Here is the target, the RNA-binding protein KhpA from the Patescibacteria group: MATKSDDQVFLENLIKGLVEHPDDVKVDRKVDEMGVLLTLRVHADDMGQIIGKGGNTARAIRSLLRIVGLRGNARVNLKIEEPEGGRRAPAAATEAAKPNVDEALGDL

And here is the nanobody we started from: QVQLVESGGALVQPGGSLRLSCAASGFSLSDMDARWYRQAPGKEREWVAGMNDDGSFTSYEDSVKGRFTISRDDARNTVYLQMNSLKPEDTAVYYCNVFGNLEYWGQGTQVTVSS

Here is the predicted structure of the unmutated complex.
Amino acid sequence: MATKSDDQVFLENLIKGLVEHPDDVKVDRKVDEMGVLLTLRVHADDMGQIIGKGGNTARAIRSLLRIVGLRGNARVNLKIEEPEGGRRAPAAATEAAKPNVDEALGDL
Amino acid sequence: QVQLVESGGALVQPGGSLRLSCAASGFSLSDMDARWYRQAPGKEREWVAGMNDDGSFTSYEDSVKGRFTISRDDARNTVYLQMNSLKPEDTAVYYCNVFGNLEYWGQGTQVTVSS
């Protein structure tokens, strides 16, 4: 039986409990030179819940993940990925092109 | 207004130095991971250096270790990449990427190392 890592399972369960679309929650895990990177994707309508006012919710999530990582002697880093159609997605982002010229939407 | 803007790219001779800046407006870089990537003509983007959200850990791609240093300045809300002993192989567009709340990318800054 394959066993998911504690950090990944923790994040999945936490986020699924916070969002309106738990079936769209995806967490990818990789280990690189910076430690464990958990990449979280959620439904576009749930992004505000995950970020929170002033980023307070995302900050709390990162603090909890740091505690989980300490139990496993790992640095756990969180990346929250923009969903397609949430913010303006660059047309060529998937071909290694960056949103280098897609200009962030002008905000008020 | 929210934006992430890179600067400092230039044409330099081999052996030279450059400092790239990645300045954030409208959000704080504290609590965010910071990474530098580069993309040479005809090649895929590659990771160059990274710093975790509290600045306590940094790491570098093997070919730049000892020559490049990532740092941050909270007072200026800016991440830097100090590049020393530059080689023609370092020629690329350099991109700043930060994430933690949302993910942001800069537009890229061109570094060219040539005689």

Both chains are numbered sequentially, with no antibody numbering scheme. Every structure and every change in binding you will hear about was computed, and none was checked by measurement.

The site on the target took in helical residues I51, A58, R59, R62 and R66, strand residues L37 and N77 through I80, and loop residues D32, E33, M34 and R75. The nanobody met the helical arginines with D31 and D53, the acidic loop with R35, W47, F57 and S59, and the strands mainly with CDR3. Each variant was built on the best design so far, which I'll call the incumbent.

We began in CDR3 with F99D. The phenylalanine had packed against the target's L37, L78 and K79. The binder bearing F99D was predicted to engage the target far less tightly than the incumbent, and it could not be placed with confidence. Most likely, a short, charged side chain was a poor substitute on that greasy patch, even with a lysine nearby.

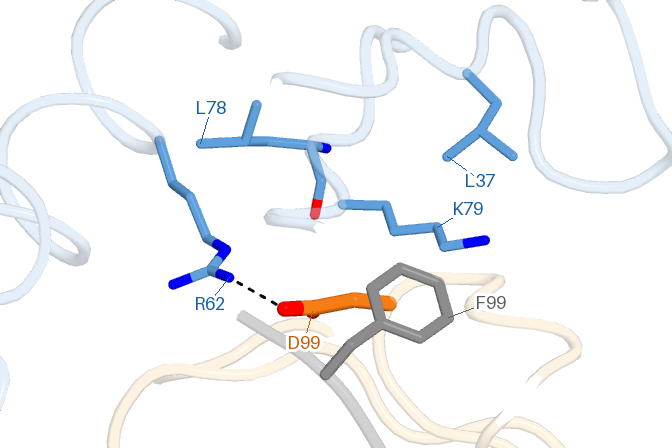
F99D beside the target's L37, R62, L78 and K79, with the old side chain gray, the new one orange and target residues blue. Each close-up shows one of several predicted models, with close polar atoms joined by dashes; the text goes by what most predictions agree on, which may be fewer bonds.

Next came E103Q/Y104W, also in CDR3. E103 had packed on the target's K79 and formed a salt bridge with it, while Y104 had no steady contact. Per the model, the pair probably impaired recognition, and no reliable pose emerged. Glutamine cannot make that salt bridge, but the tryptophan may have cost something too.

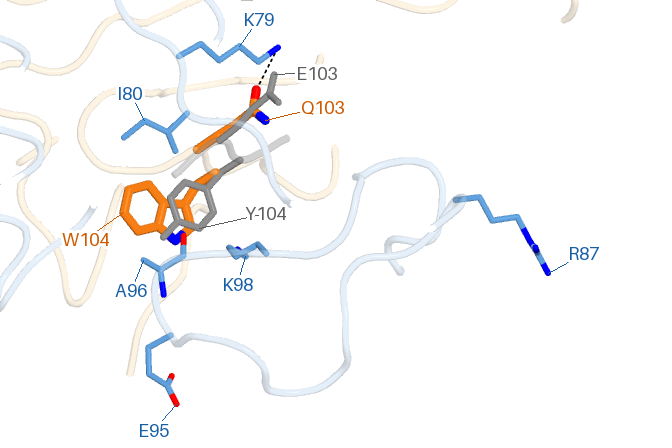
E103Q/Y104W with the target's K79, I80 and R87.

G50V/F99Y changed a CDR2 glycine that grazed the target's M34, along with the phenylalanine resting on L37, L78 and K79. The computed verdict was strongly affinity-reducing, and the pose was uncertain. Valine might have crowded its neighbors, or the tyrosine hydroxyl might have been awkward to bury; we could not separate the two.

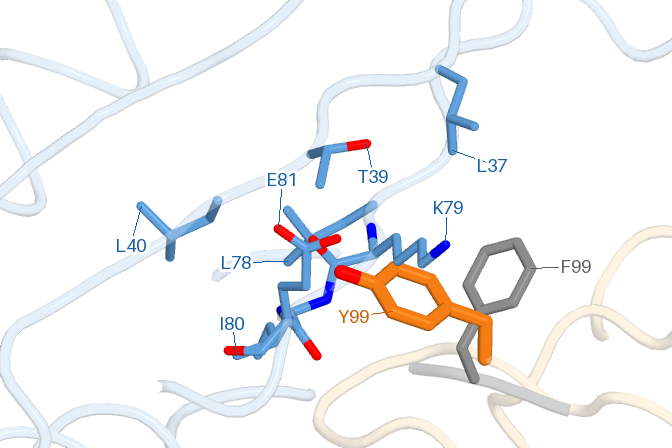
F99Y laid onto the earlier design's pose, near the target's L37, L78 and K79.

F99W put a larger ring on that same patch. When it was introduced into the incumbent, predicted binding weakened, again without a dependable pose. So being aromatic was not enough, and I would infer that size and shape mattered.

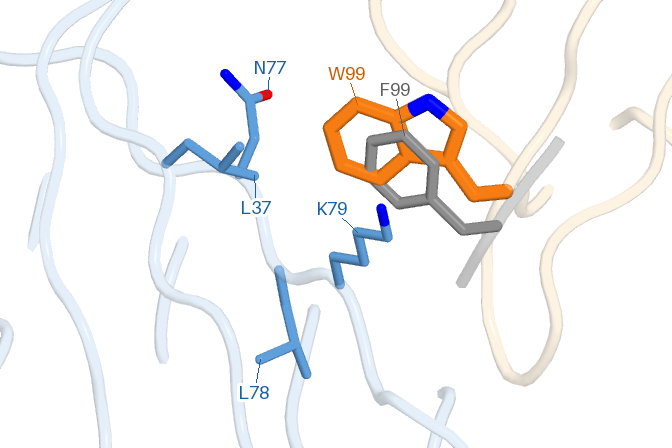
F99W with the target's L37, N77, L78 and K79.

F99I/L102I replaced both that phenylalanine and a CDR3 leucine that packed on the target's I51. In the modelled complex, this variant bound less favorably than the incumbent, and its placement was unresolved. Isoleucine kept both positions hydrophobic, but its branching close to the backbone may have fitted poorly at either.

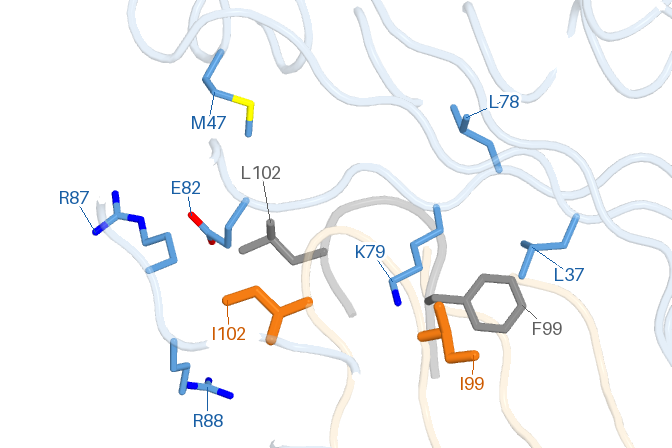
F99I/L102I with the target's L37, M47, L78 and K79.

S59Y took us to CDR2, where the serine had lain against the target's E33 and hydrogen-bonded to its backbone. Introduced into the incumbent, it produced a large predicted loss in binding, with no trustworthy pose. Tyrosine was perhaps too long to sit where serine had approached the loop so closely.

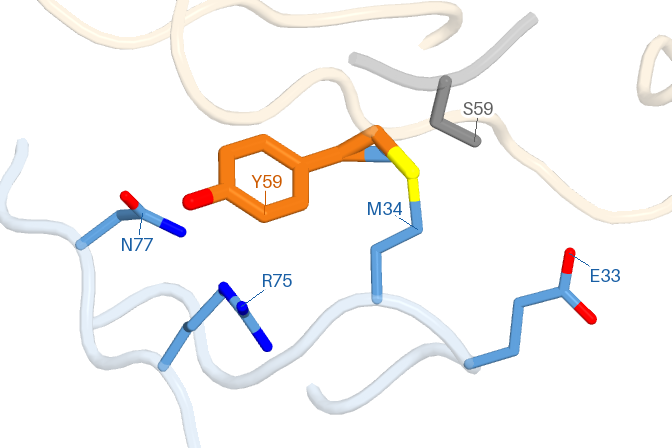
S59Y with the target's E33, M34, R75 and N77.

M51K changed a CDR2 methionine that only brushed the target's M34. The binder bearing it was expected to engage the target about as tightly as the incumbent, which stayed in place. Lysine brushed M34 just as lightly, while the pose shifted and the binder's S59 stopped packing on E33. Apparently this side chain contributed little directly.

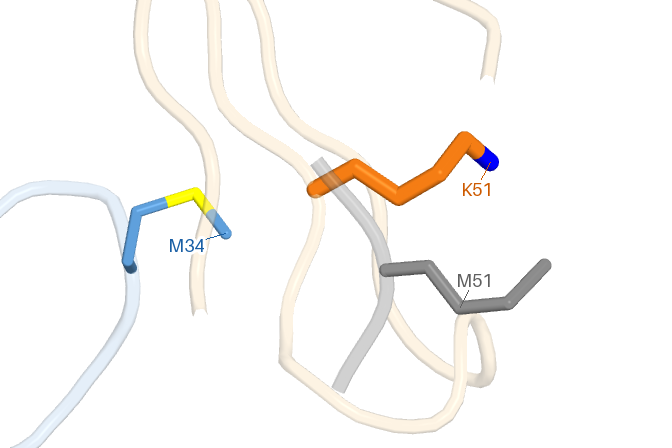
M51K beside the target's M34.

L102G removed the CDR3 side chain that packed on the target's I51. Per the model, it probably enhanced recognition by a wide margin, and it became the incumbent. The pose shifted, and the backbones of both G102 and G100 now hydrogen-bonded to the backbone of the target's I80. The binder gave up D31's backbone hydrogen bond to R62 and S59's packing on E33.

Why would taking a side chain away help? Glycine is small and flexible, and it plausibly let CDR3 settle against the edge of the target's strand, where backbone pairing was worth more than the leucine's contact.

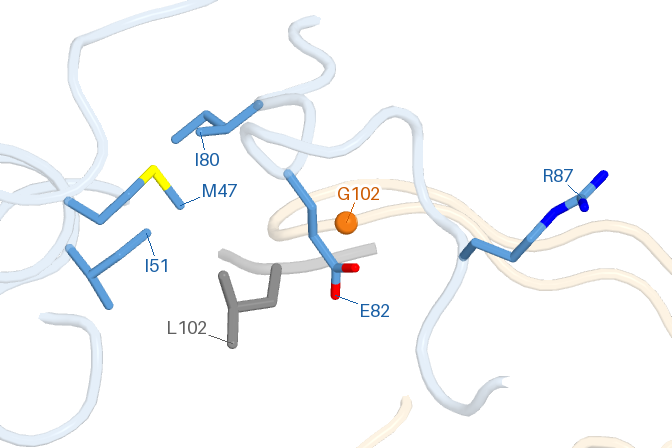
L102G with the target's M47, I51, I80 and E82.

On that new background came N52L/G100D. N52, in CDR2, had skimmed the target's M34 and N77, and G100 had hydrogen-bonded through its backbone to R62 and I80. The pair was predicted to be strongly affinity-reducing, and no convincing pose was found. Any side chain at position 100 might disturb such close backbone contacts, though the leucine could share the blame.

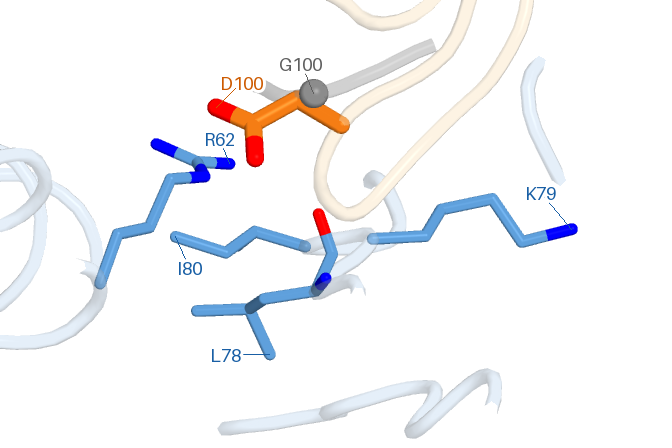
G100D laid onto the earlier design's pose, near the target's R62, L78, K79 and I80.

M51E/S59H changed two CDR2 residues at the fringe, with M51 grazing the target's M34 and S59 now only grazing E33 and M34. When the pair was introduced, predicted binding improved, and both mutations were carried forward with L102G. The pose shifted, but the new residues made the same faint contacts as the old ones. The contacts therefore did not explain the gain, and neither mutation could be credited alone. Notice that position 59 accepted a ring here, though one smaller than tyrosine and on a different background.

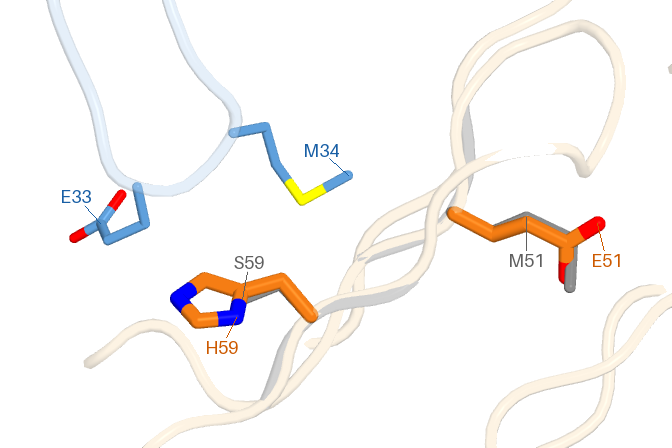
M51E/S59H near the target's E33 and M34, with the old binder laid onto the new pose.

G50A/Y104L combined a methyl group at the glycine that skimmed the target's M34 with a leucine at the tyrosine that lacked a steady partner. In the modelled complex, this variant bound far less favorably than the incumbent and had no well-defined pose. Such sparse contacts offered no explanation, although either residue might have been supporting the nanobody's own shape.

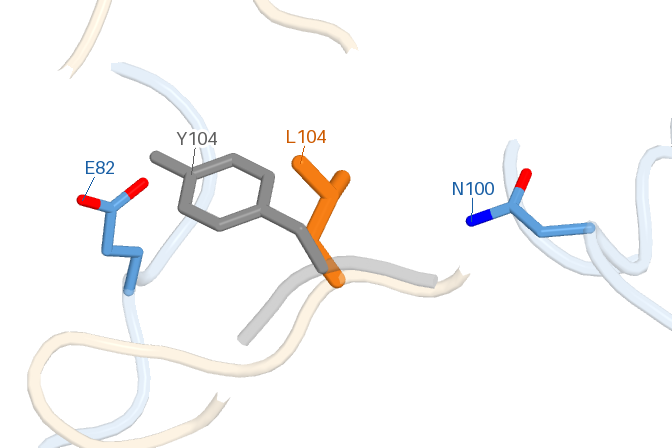
Y104L laid onto the earlier design's pose, near the target's E82 and N100.

D33Q moved us to CDR1, where the aspartate had packed on the target's N77. Introduced into the incumbent, it produced a predicted gain in binding and joined the mutations we kept. With a shift in pose, the glutamine hydrogen-bonded to N77 and packed on M34. Its extra length probably let it reach both, and its amide can donate hydrogen bonds as well as accept them. Shedding a negative charge near the target's acidic loop may also have helped.

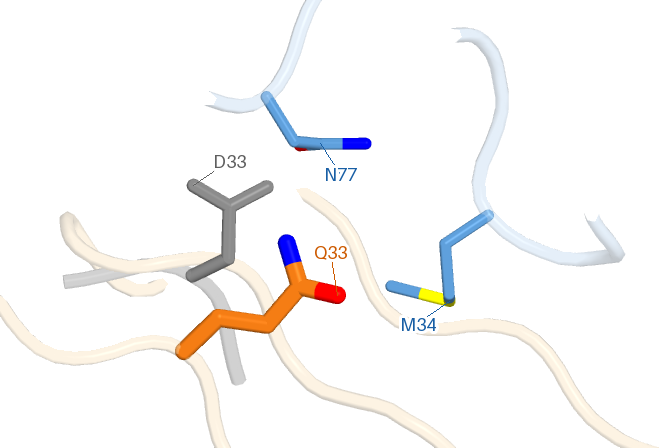
D33Q with the target's M34 and N77.

G26Y/S30E altered two CDR1 residues, neither in steady contact with the target. The binder bearing them was predicted to engage about as tightly as the incumbent, so they were not kept. The pose shifted and E30 formed a salt bridge with the target's R59, while Y26 found no lasting partner. An exposed salt bridge often earns little, because water already serves both charges well.

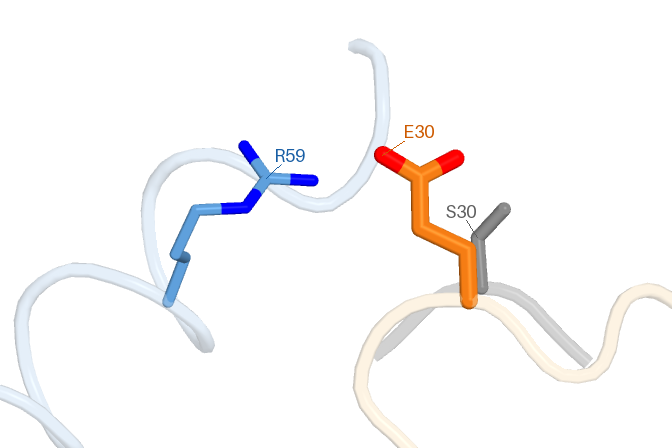
S30E, from the G26Y/S30E variant, with the target's R59.

S30E was then tried alone, replacing the same unengaged serine. Per the model, it probably left recognition intact, and the incumbent stood. This time the pose shifted with the glutamate only just reaching R59. That suggested a dispensable contact, perhaps because the binder's D31 already paired with this arginine.

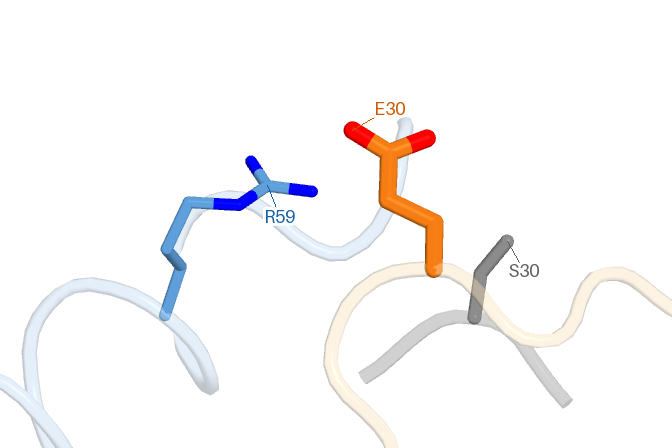
S30E with the target's R59.

Y104H changed only the CDR3 tyrosine that had no steady target contact. The computed verdict was strongly affinity-reducing, with no credible pose. The contacts could not account for this. Since the earlier variants with tryptophan or leucine here had also lost ground, albeit with other mutations aboard, I suspect the tyrosine helped hold CDR3 in shape.

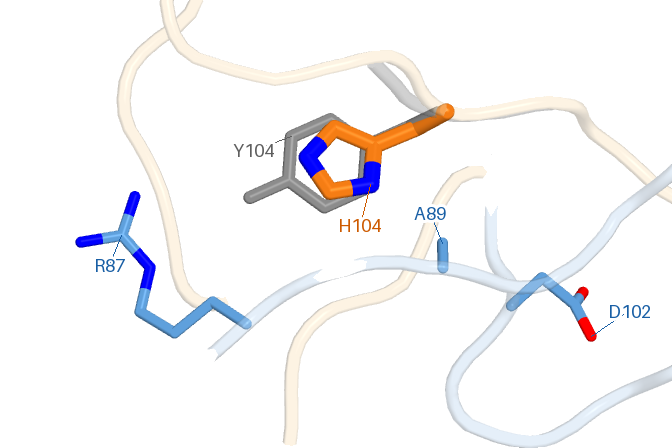
Y104H laid onto the earlier design's pose, near the target's R87, A89 and D102.

N52K/E103Q replaced the asparagine that brushed the target's M34 and N77, and the glutamate that packed and paired with K79. When these were introduced, predicted binding weakened sharply and the pose became uncertain. Both made the binder more positive opposite an already basic site, which may have been the trouble, but neither was tested alone.

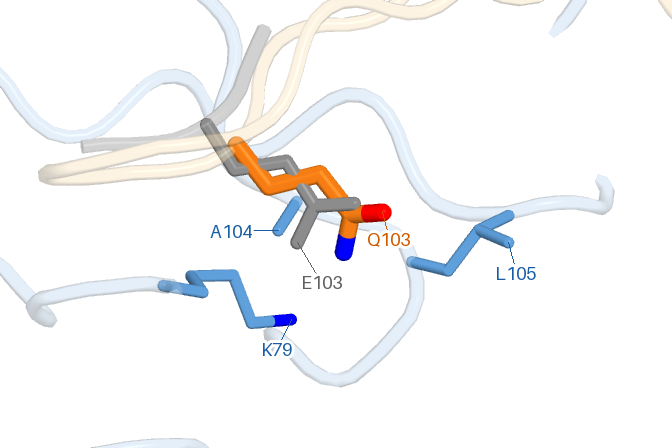
E103Q laid onto the earlier design's pose, near the target's K79, A104 and L105.

G100L added bulk to the glycine whose backbone bonded to the target's R62 and I80. In the modelled complex, this variant bound far less favorably than the incumbent. Leucine packed on L78 and kept the I80 bond, but the pose shifted, and both position 100 and the binder's N101 lost their hydrogen bonds to R62. That arginine instead gained a salt bridge and backbone hydrogen bond with the binder's D31, and packing with D53. The side chain seemed to have displaced R62 from CDR3, and the new contacts apparently did not compensate.

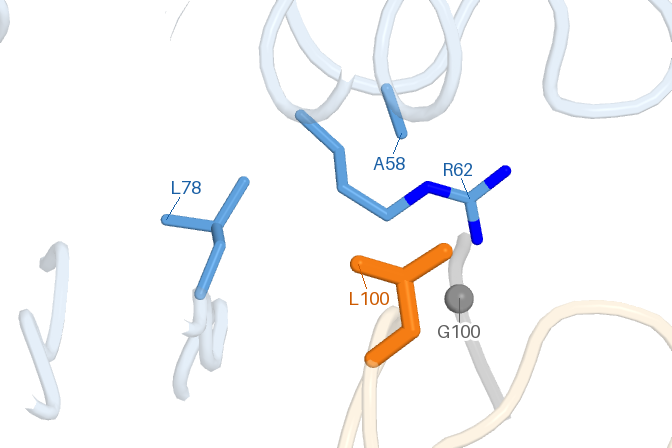
G100L with the target's A58, R62 and L78.

F57M replaced a CDR2 ring that packed on the target's M34 and R75. Introduced into the incumbent, it produced a predicted loss in binding. Methionine made no steady contact, although in the shifted pose the binder's N52 packed on R75, D53 formed a salt bridge with it, and H59 packed on M34. A flat ring probably suited the methionine and arginine side chains better than a flexible chain did.

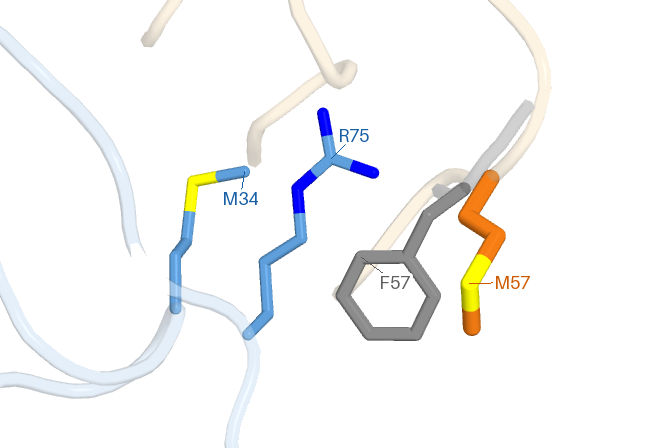
F57M with the target's M34 and R75.

That left D33Q/M51E/S59H/L102G as the best design, with a confidently modelled interface and predicted binding far better than at the start.

Here is its sequence: QVQLVESGGALVQPGGSLRLSCAASGFSLSDMQARWYRQAPGKEREWVAGENDDGSFTHYEDSVKGRFTISRDDARNTVYLQMNSLKPEDTAVYYCNVFGNGEYWGQGTQVTVSS

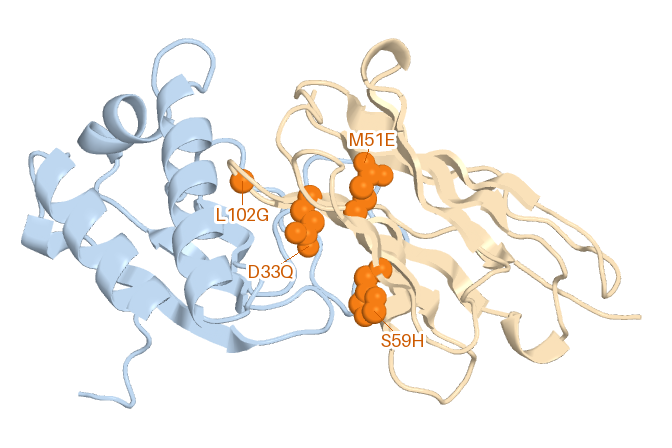
The final complex, with the target pale blue, the binder pale orange and the side chains that differ from the start as orange spheres.

So what did this target want? Above all, the predictions favored a CDR3 whose backbone could pair with the target's I80, with glycine at binder positions 100 and 102. Around those, F99 covered L37 and K79, N101 packed on I51 and hydrogen-bonded to R62, and E103 paired with K79. At the target's M34, they favored a glutamine at 33 that also reached N77, and a phenylalanine at 57 that also reached R75. E51 and H59 were favored only as a pair, for reasons that stayed unclear.

The modelled interface also matched charges, with the binder's D31, D53 and D54 facing the helical arginines and R35 facing the target's D32, while W47 covered E33 and M34. None of those binder positions was varied, and another acid at 30 brought no predicted benefit.

The predictions argued against replacing F99, adding a side chain at 100, putting tyrosine at 59 or giving up the ring at 57. They also favored keeping Y104, despite its lack of steady contact, and more tentatively G50, N52 and E103, which were only ever changed alongside something else.